Target, putative alpha-neurotoxin RjAa16 from Rhopalurus junceus: KEGYPVDWGNCKYECMSDAYCKDLCVDRKAKSGYCYKLNWFCYCEGLPDDSPIKTNGHCRPGGRRK

Starting antibody Fv, numbered sequentially along each chain: VH: EVQLVQSGAEVKKPGSSVKVSCKASGYTFTDYIMNWVRQAPGQGLEWMGEIDPEDGETFYAQKFQGRVTITADKSTSTAYMELSSLRSEDTAVYYCARDLDPDGDLLFFDYWGQGTTVTVSS VL: DIQMTQSPSSLSASVGDRVTITCRISENVRMQLAWYQQKPGKAPKLLIYAAIILQDGVPSRFSGSGSGTDFTLTISSLQPEDFATYYCQHGLRHPLTFGQGTKLEIK

In silico complex, binder last:
């Protein structure tokens, strides 16, 4: 499957380069990935079906940053 | 058409509280985070806090922590901001502003209410 | 808190001029930067978000550039309706903060 990978807070990964997102996506067992320049979030292609991607709900980073 | 319509102007005494309402229409209220931003006369914009209307989760700027309460009523699609222990420096126009991103990953404001003037004077 | 400093604080310009306004930020916000226009007695209006993306309904003479700590709003050919105060705002994390504003006036 394809989509935006998310962290434990349902937040997409910000990016500035395709290389960063390719590494992130491969670590998640995807075939490929890139930095989507229309919103600056990483997008993965060929993810396992059970890999967490953005679906519904808001980004919730947890508690406030210190 | 997205609209945010705020309650009318308020004149308050120091030490009292004010509660401003913001009624949303033209979109699914619970899909977008609502923010409150104020502007003192002749001054810039100051973010006060936000609420996720789906579950009521809030975040407040530290300056207002303990004095501000932001709430949302899903049944009326209305957000509220209450500021207590008012002082003269709280005299400002108060705006509600919606996040543009239904995913909550971008924190920018595409629609704003018309503003509510709150005047705090003795 | 993230400090945001706009330059200049005010400027005078003529219709047809190219105008640039800068926003310098105390830390790297990547592309998480918006520009707003505000006219007296009105709410702010979103012009640019994510540093470079033009909001729907905003004229193409407005553009954004930059990344990290230095951002620019450009008006390529100033129109009479563009005289206003302009604000930058970062979207990196709470608390959200705004620049102090740039007042653009008729020369």
């Amino acid at each position: 499957k394809e989509g935006y990978p998310v962290d434990w807070g349902n937040c997409k990964y910000e990016c500035m380069s395709d290389a960063y997102c390719k590494d992130l996506c491969v670590d998640r067992k995807a075939k490929s990935g890139y930095c989507y320049k229309l919103n600056w979030f990483c997008y993965c292609e060929g993810l396992p079906d059970d890999s967490p991607i953005k679906t519904n709900g808001h980004c919730r980073p947890g508690g406030r940053r210190k | 058409e997205v609209q945010l319509v705020q309650s009318g102007a308020e004149v308050k005494k120091p030490g009292s509280s004010v509660k401003v309402s913001c009624k949303a229409s033209g979109y699914t209220f619970t899909d977008y985070i609502m923010n409150w931003v104020r502007q003192a006369p002749g001054q810039g914009l100051e973010w006060m806090g936000e609420i996720d209307p789906e579950d009521g989760e809030t975040f407040y700027a530290q300056k207002f922590q303990g004095r501000v309460t932001i709430t949302a009523d899903k049944s009326t699609s209305t957000a509220y901001m209450e500021l207590s222990s008012l002082r003269s420096e709280d005299t400002a126009v108060y705006y509600c502003a919606r996040d543009l991103d239904p995913d909550g990953d971008l924190l920018f404001f595409d629609y704003w209410g018309q503003g509510t003037t709150v005047t705090v004077s003795s | 808190d993230i400090q945001m400093t706009q330059s200049p604080s005010s400027l005078s310009a003529s219709v047809g001029d190219r105008v640039t306004i800068t926003c310098r930020i105390s830390e790297n916000v990547r592309m998480q930067l918006a520009w707003y226009q505000q006219k007296p007695g009105k709410a702010p209006k979103l012009l640019i978000y994510a540093a470079i993306i033009l909001q729907d309904g905003v004229p193409s003479r407005f553009s954004g550039s930059g990344s990290g700590t230095d951002f620019t709003l450009t008006i390529s050919s100033l129109q009479p309706e563009d005289f206003a105060t302009y604000y930058c705002q970062h979207g990196l994390r709470h608390p959200l903060t705004f620049g102090q504003g740039t007042k653009l006036e008729i020369k």

All structures here are modeled, so every effect on binding is a prediction rather than a measurement.

## Round 1: heavy-chain D105S

The short version for heavy-chain D105S: much worse predicted binding. In the starting design, which serves as the parent sequence, this CDR-H3 aspartate forms a salt bridge with target K54, hydrogen-bonds to the backbone of K12 and lies against K12 and F41. With serine, no reliable binding pose emerges. A shorter, neutral side chain probably cannot replace a carboxylate beside these lysines.

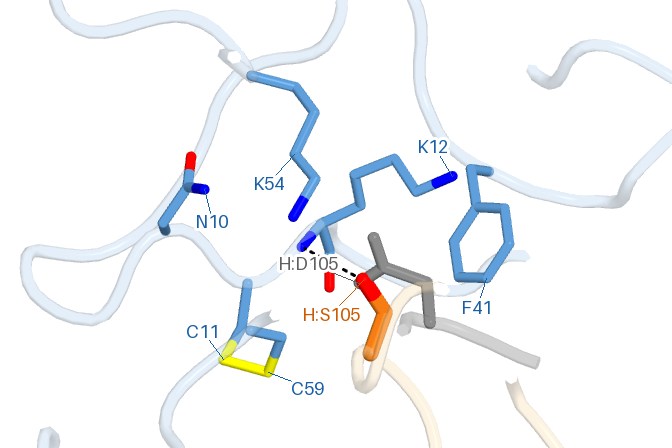
Heavy-chain D105S near target K12, F41 and K54, with the old side chain in gray, the new one in orange and target residues in blue. Dashes in these pictures mark polar contacts in a single prediction; only those that persist from model to model count as bonds in the text.

## Round 2: heavy-chain G104E

Against the target, the heavy-chain G104E variant is predicted to perform far worse than the parent sequence. G104, in CDR-H3, only grazes target H58 and C59, and the glutamate variant cannot be placed with confidence. Such slight contacts do not explain the loss. Glycine may be needed because space is tight, or because the loop bends in a way that other residues resist.

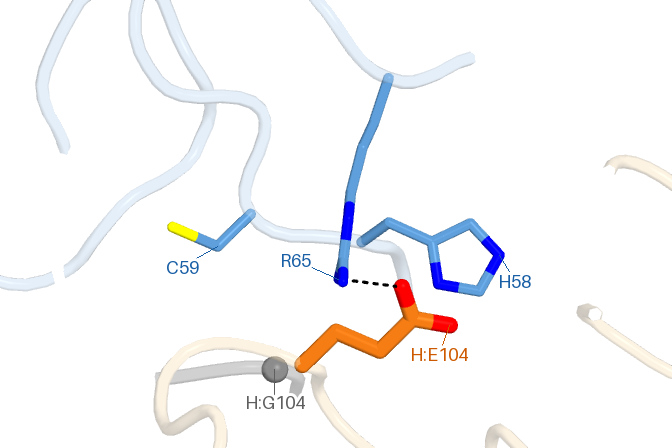
Heavy-chain G104E with target H58, C59 and R65.

## Round 3: heavy-chain G104F

Heavy-chain G104F is a large predicted loss for binding. An aromatic ring could in principle extend the glycine's faint contact with target H58 and C59, but the modeled complex becomes uncertain. Because charged and hydrophobic replacements fare alike, the likelier obstacle is having a side chain here at all.

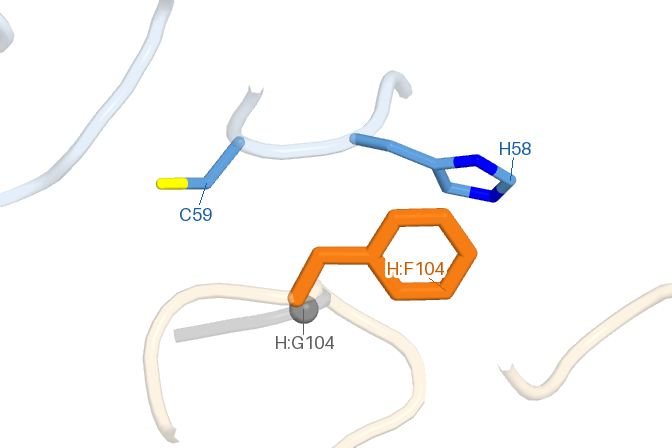
Heavy-chain G104F with target H58 and C59.

## Round 4: heavy-chain P102A

When heavy-chain P102A is introduced into the parent sequence, predicted binding declines sharply. P102 hydrogen-bonds to target H58 through its backbone, and the alanine variant has no dependable pose. Alanine offers the same backbone carbonyl, so the proline ring probably matters indirectly, by holding CDR-H3 in shape.

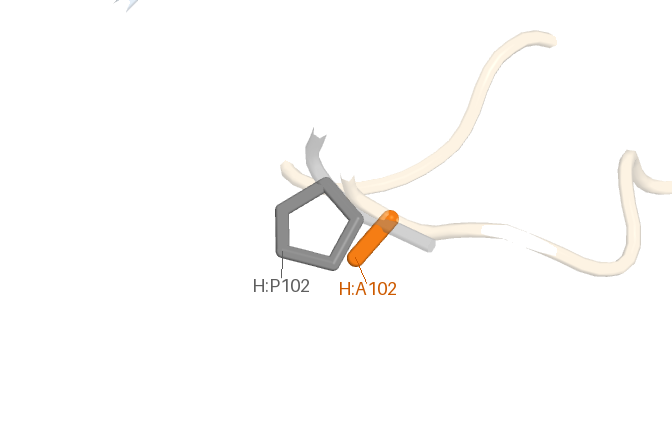
Close-up of heavy-chain P102A, with no target residue near enough to be drawn.

## Round 5: heavy-chain F59Y + G104S

Heavy-chain F59Y + G104S registers as a large predicted regression from the parent sequence. F59, in CDR-H2, has no consistent contact with the target, while G104 brushes target H58 and C59. The double mutant yields no trustworthy pose. The earlier glycine replacements make G104S the natural suspect, but this round cannot separate the two mutations.

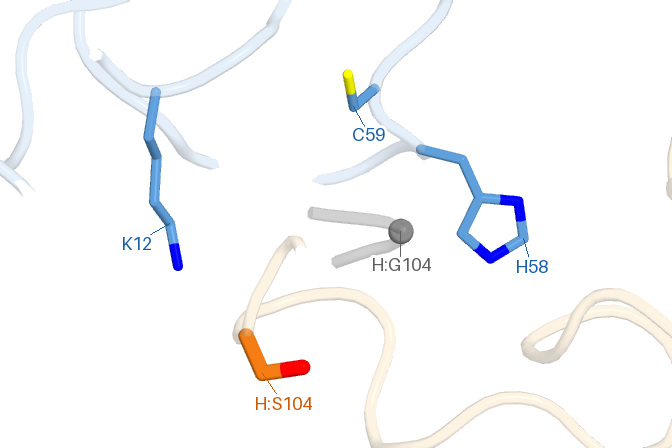
Heavy-chain G104S, with the variant laid onto the parent's pose, near target K12, H58 and C59.

## Round 6: heavy-chain D103N

With heavy-chain D103N in place, predicted binding falls steeply. D103, in CDR-H3, forms a salt bridge with target K12 and rests against K12 and K54, while its backbone hydrogen-bonds to K54 and to the backbone of C59. Asparagine keeps nearly the same shape without the charge, yet its binding mode is unresolved. This points to the negative charge as the essential feature.

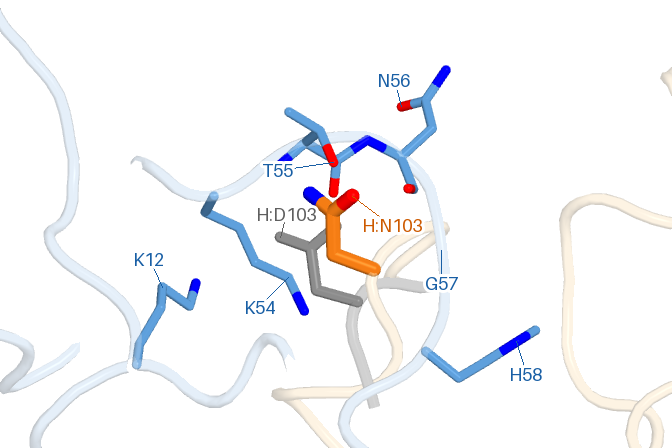
Heavy-chain D103N with target K12, K54 and the stretch from T55 to H58.

## Round 7: light-chain R93Y

The short version for light-chain R93Y: no expected change in binding. R93, in CDR-L3, makes no lasting contact, whereas tyrosine lies against R65 and K66 at the target's C-terminus. Heavy-chain F59, D105 and L107 also pick up contacts with target P61, R64 and R65, respectively. This tail may be too mobile for the added contacts to help, and the mutation is not kept.

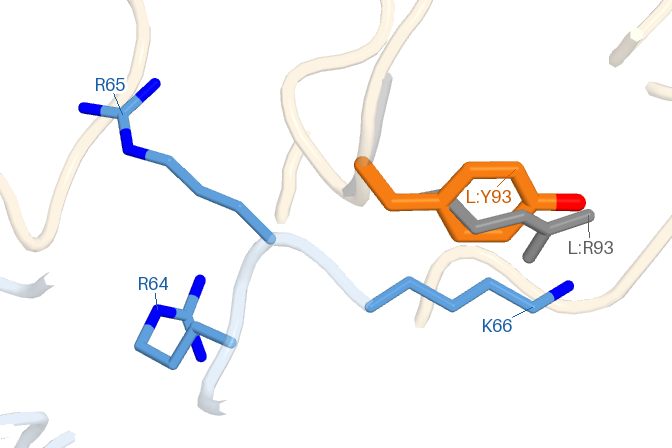
Light-chain R93Y with target R64, R65 and K66.

## Round 8: heavy-chain P102G

Against the target, the heavy-chain P102G variant is expected to perform far worse than the parent sequence. The parent's backbone hydrogen bond to target H58 gives way to a complex with no well-defined pose. Glycine, like alanine, lacks the ring that restrains the backbone, supporting the inference that CDR-H3 needs rigidity here.

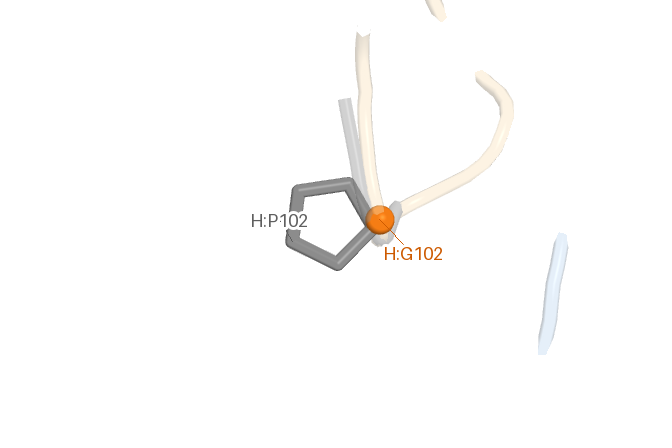
Close-up of heavy-chain P102G, where no target residue lies within drawing range.

## Round 9: heavy-chain D103S

Heavy-chain D103S is a major loss for computed binding. Serine cannot reproduce the aspartate's salt bridge with target K12, and without a reliable pose it is unclear whether the backbone bonds to K54 and C59 survive. Both neutral polar replacements at this position fare poorly, suggesting that hydrogen bonding alone is insufficient.

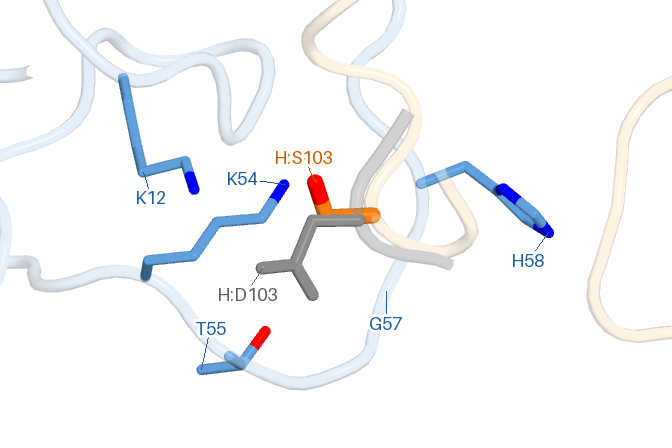
Heavy-chain D103S with target K12, K54, G57 and H58.

## Round 10: light-chain H94W

When light-chain H94W is introduced into the parent sequence, predicted binding holds steady. H94, in CDR-L3, does not consistently reach the target, while the larger tryptophan settles against target P61. Aromatic rings often pair well with proline, but this contact appears too peripheral to matter. The parent sequence is unchanged.

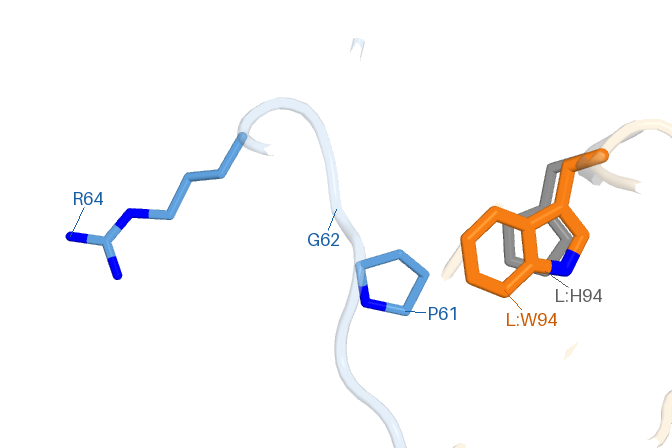
Light-chain H94W with target P61, G62 and R64.

## Round 11: light-chain I53T

Light-chain I53T registers as a predicted improvement on the parent sequence. In CDR-L2, isoleucine makes a nonpolar contact with target L38, whereas threonine hydrogen-bonds to that residue's backbone. A small polar side chain may suit this exposed stretch of main chain better.

Contacts also appear elsewhere: heavy-chain E50 forms a salt bridge with target R65, the G104 backbone hydrogen-bonds to R65, and F59 meets K66. The benefit therefore need not be entirely local. I53T is carried forward.

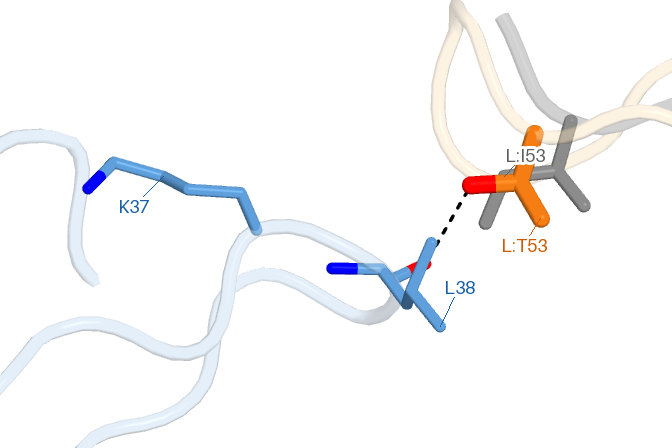
Light-chain I53T with target K37 and L38.

## Round 12: light-chain R93Q + H94M

With light-chain R93Q + H94M in place, predicted binding stays level. In the new parent sequence, both original residues lie against target R65, and H94 also shares a backbone-to-backbone hydrogen bond with it. Q93 has no stable contact, M94 touches target P61 instead, and heavy-chain F59 loses target K66. Giving up these contacts at no clear cost suggests that the tail contributes little. Neither mutation is kept.

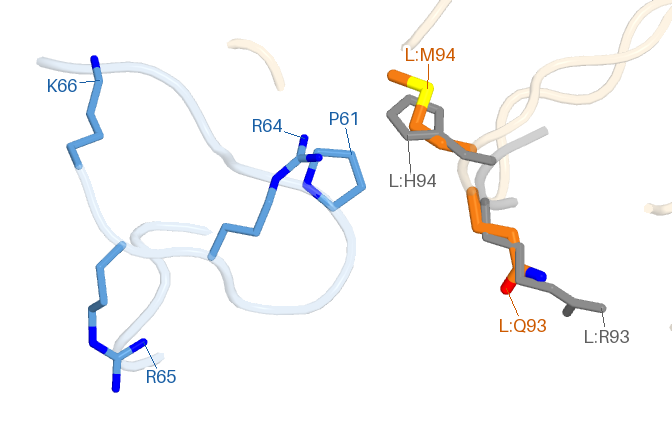
Light-chain R93Q + H94M with target P61, R64, R65 and K66.

## Round 13: light-chain A50W

The short version for light-chain A50W: the model predicts far weaker binding. In the parent sequence, this CDR-L2 alanine hydrogen-bonds through its backbone to W40, which sits on a target strand. With tryptophan, the antibody finds no convincing pose. The backbone already lies close to the target, so a bulky indole probably has too little room.

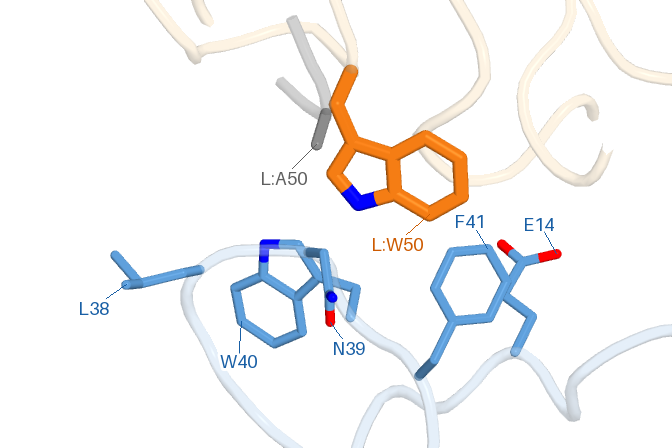
Light-chain A50W with target E14, L38, N39, W40 and F41.

## Round 14: light-chain H94Y

Against the target, the light-chain H94Y variant is predicted to perform on par with the parent sequence. Tyrosine still rests on target R65 but lacks the histidine's backbone hydrogen bond. The heavy-chain contacts from F59 to target K66 and from G104 to R65 also disappear. Position 94 seems tolerant of varied side chains without rewarding any of those tried, and histidine stays.

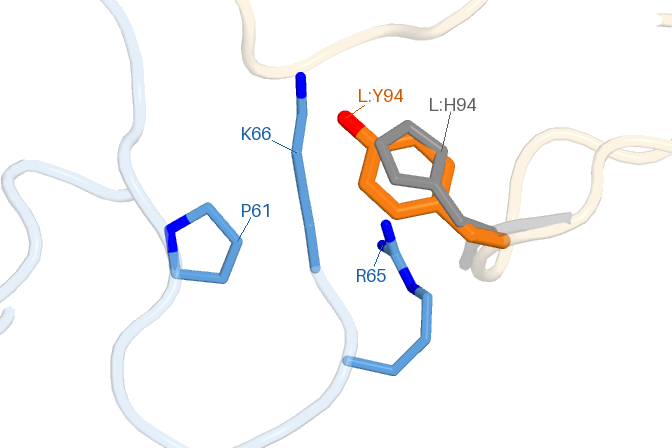
Light-chain H94Y with target P61, R65 and K66.

## Round 15: heavy-chain D52H + light-chain A50V

Heavy-chain D52H + light-chain A50V is a predicted gain for binding. In the current parent sequence, heavy-chain D52 of CDR-H2 only hydrogen-bonds to target H58. Histidine both hydrogen-bonds to and lies against H58 and R60, as a flat, polar ring can. Light-chain V50 trades the alanine's backbone hydrogen bond for packing against target W40, plausibly filling a space too small for tryptophan.

The heavy-chain contacts of E50 and G104 with target R65, and of F59 with K66, are lost. Neither mutation is tested alone, so the credit belongs to the pair, and both are carried forward.

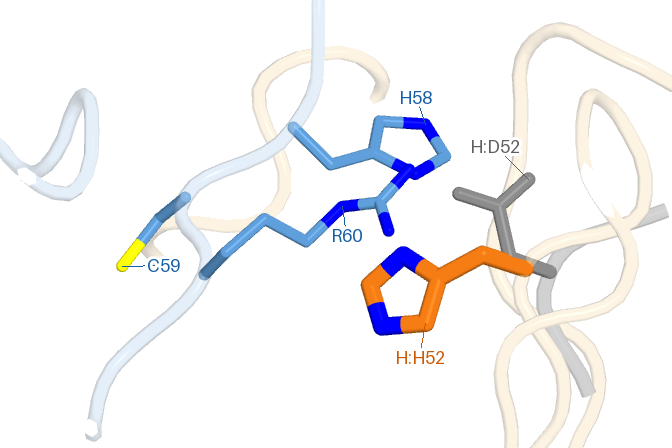
Heavy-chain D52H with target H58, C59 and R60.

## Round 16: light-chain L92R

When light-chain L92R is introduced into the parent sequence, predicted binding improves. The CDR-L3 leucine scarcely reaches target E14, whereas arginine forms a salt bridge with it. A long, positive side chain is a better match for this carboxylate, which light-chain R30 also engages, and the new charge pair probably explains the gain. L92R is carried forward.

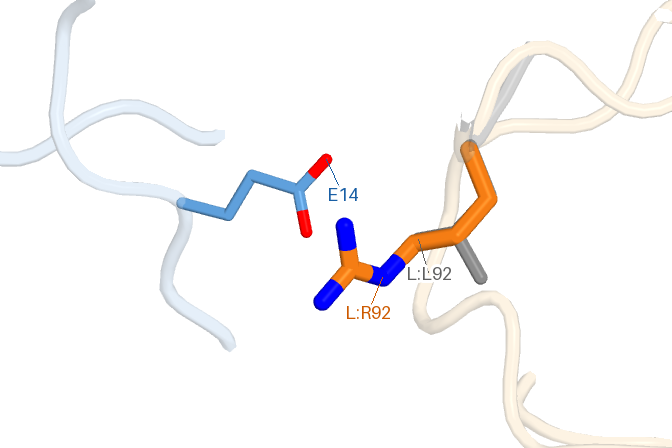
Light-chain L92R with target E14.

## Round 17: heavy-chain G104D

Heavy-chain G104D registers as a severe predicted regression from the parent sequence. Where glycine only skims the target, aspartate presses against H58 and C59 and hydrogen-bonds to H58 and the C59 backbone. However, heavy-chain D31 and I33 lose their contacts with H58, and H52 loses its hydrogen bond to R60. The new side chain appears to displace established interactions, consistent with a site that leaves room only for glycine. The mutation is not kept.

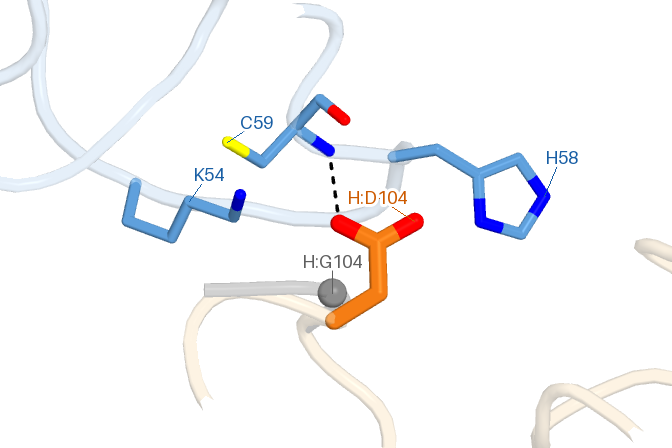
Heavy-chain G104D with target K54, H58 and C59.

## Final design

The best design is the round 16 variant, which carries heavy-chain D52H and light-chain A50V + I53T + L92R. It has a confidently modeled interface and is predicted to bind far better than the starting antibody.

Final sequence: VH: EVQLVQSGAEVKKPGSSVKVSCKASGYTFTDYIMNWVRQAPGQGLEWMGEIHPEDGETFYAQKFQGRVTITADKSTSTAYMELSSLRSEDTAVYYCARDLDPDGDLLFFDYWGQGTTVTVSS VL: DIQMTQSPSSLSASVGDRVTITCRISENVRMQLAWYQQKPGKAPKLLIYVAITLQDGVPSRFSGSGSGTDFTLTISSLQPEDFATYYCQHGRRHPLTFGQGTKLEIK

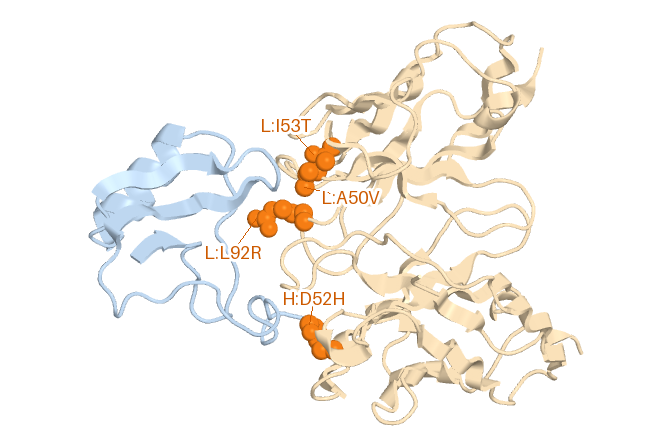
The whole final complex, with the target in pale blue, the antibody in pale orange and side chains that differ from the start as orange spheres.

## What the predictions favor

The predictions favor an acidic, precisely shaped CDR-H3 against target K12 and K54. Heavy-chain D103 and D105 supply the charge, while P102 and G104 appear to provide the required rigidity and clearance. Every variant altering these positions is predicted to bind far worse.

The target's H58 and R60 are held by heavy-chain H52, with the D31 backbone and I33 on H58 and the acidic D55 and E57 on R60. Target E14 favors positive partners, here light-chain R30 and R92. Target W40 and F41 take moderately sized hydrophobic residues: light-chain M31 and V50 on W40, and heavy-chain L106 on F41. The support for H52 and V50 comes only from their joint trial. Threonine is preferred to isoleucine at light-chain 53, although its hydrogen bond to target L38 is not among the final modeled contacts.

The changes to avoid are neutralizing heavy-chain D103 or D105, replacing P102, adding a side chain at G104, and placing a residue as large as tryptophan at light-chain 50. Extra contacts from light-chain 93 and 94 to the target's tail, from P61 to K66, bring no predicted benefit.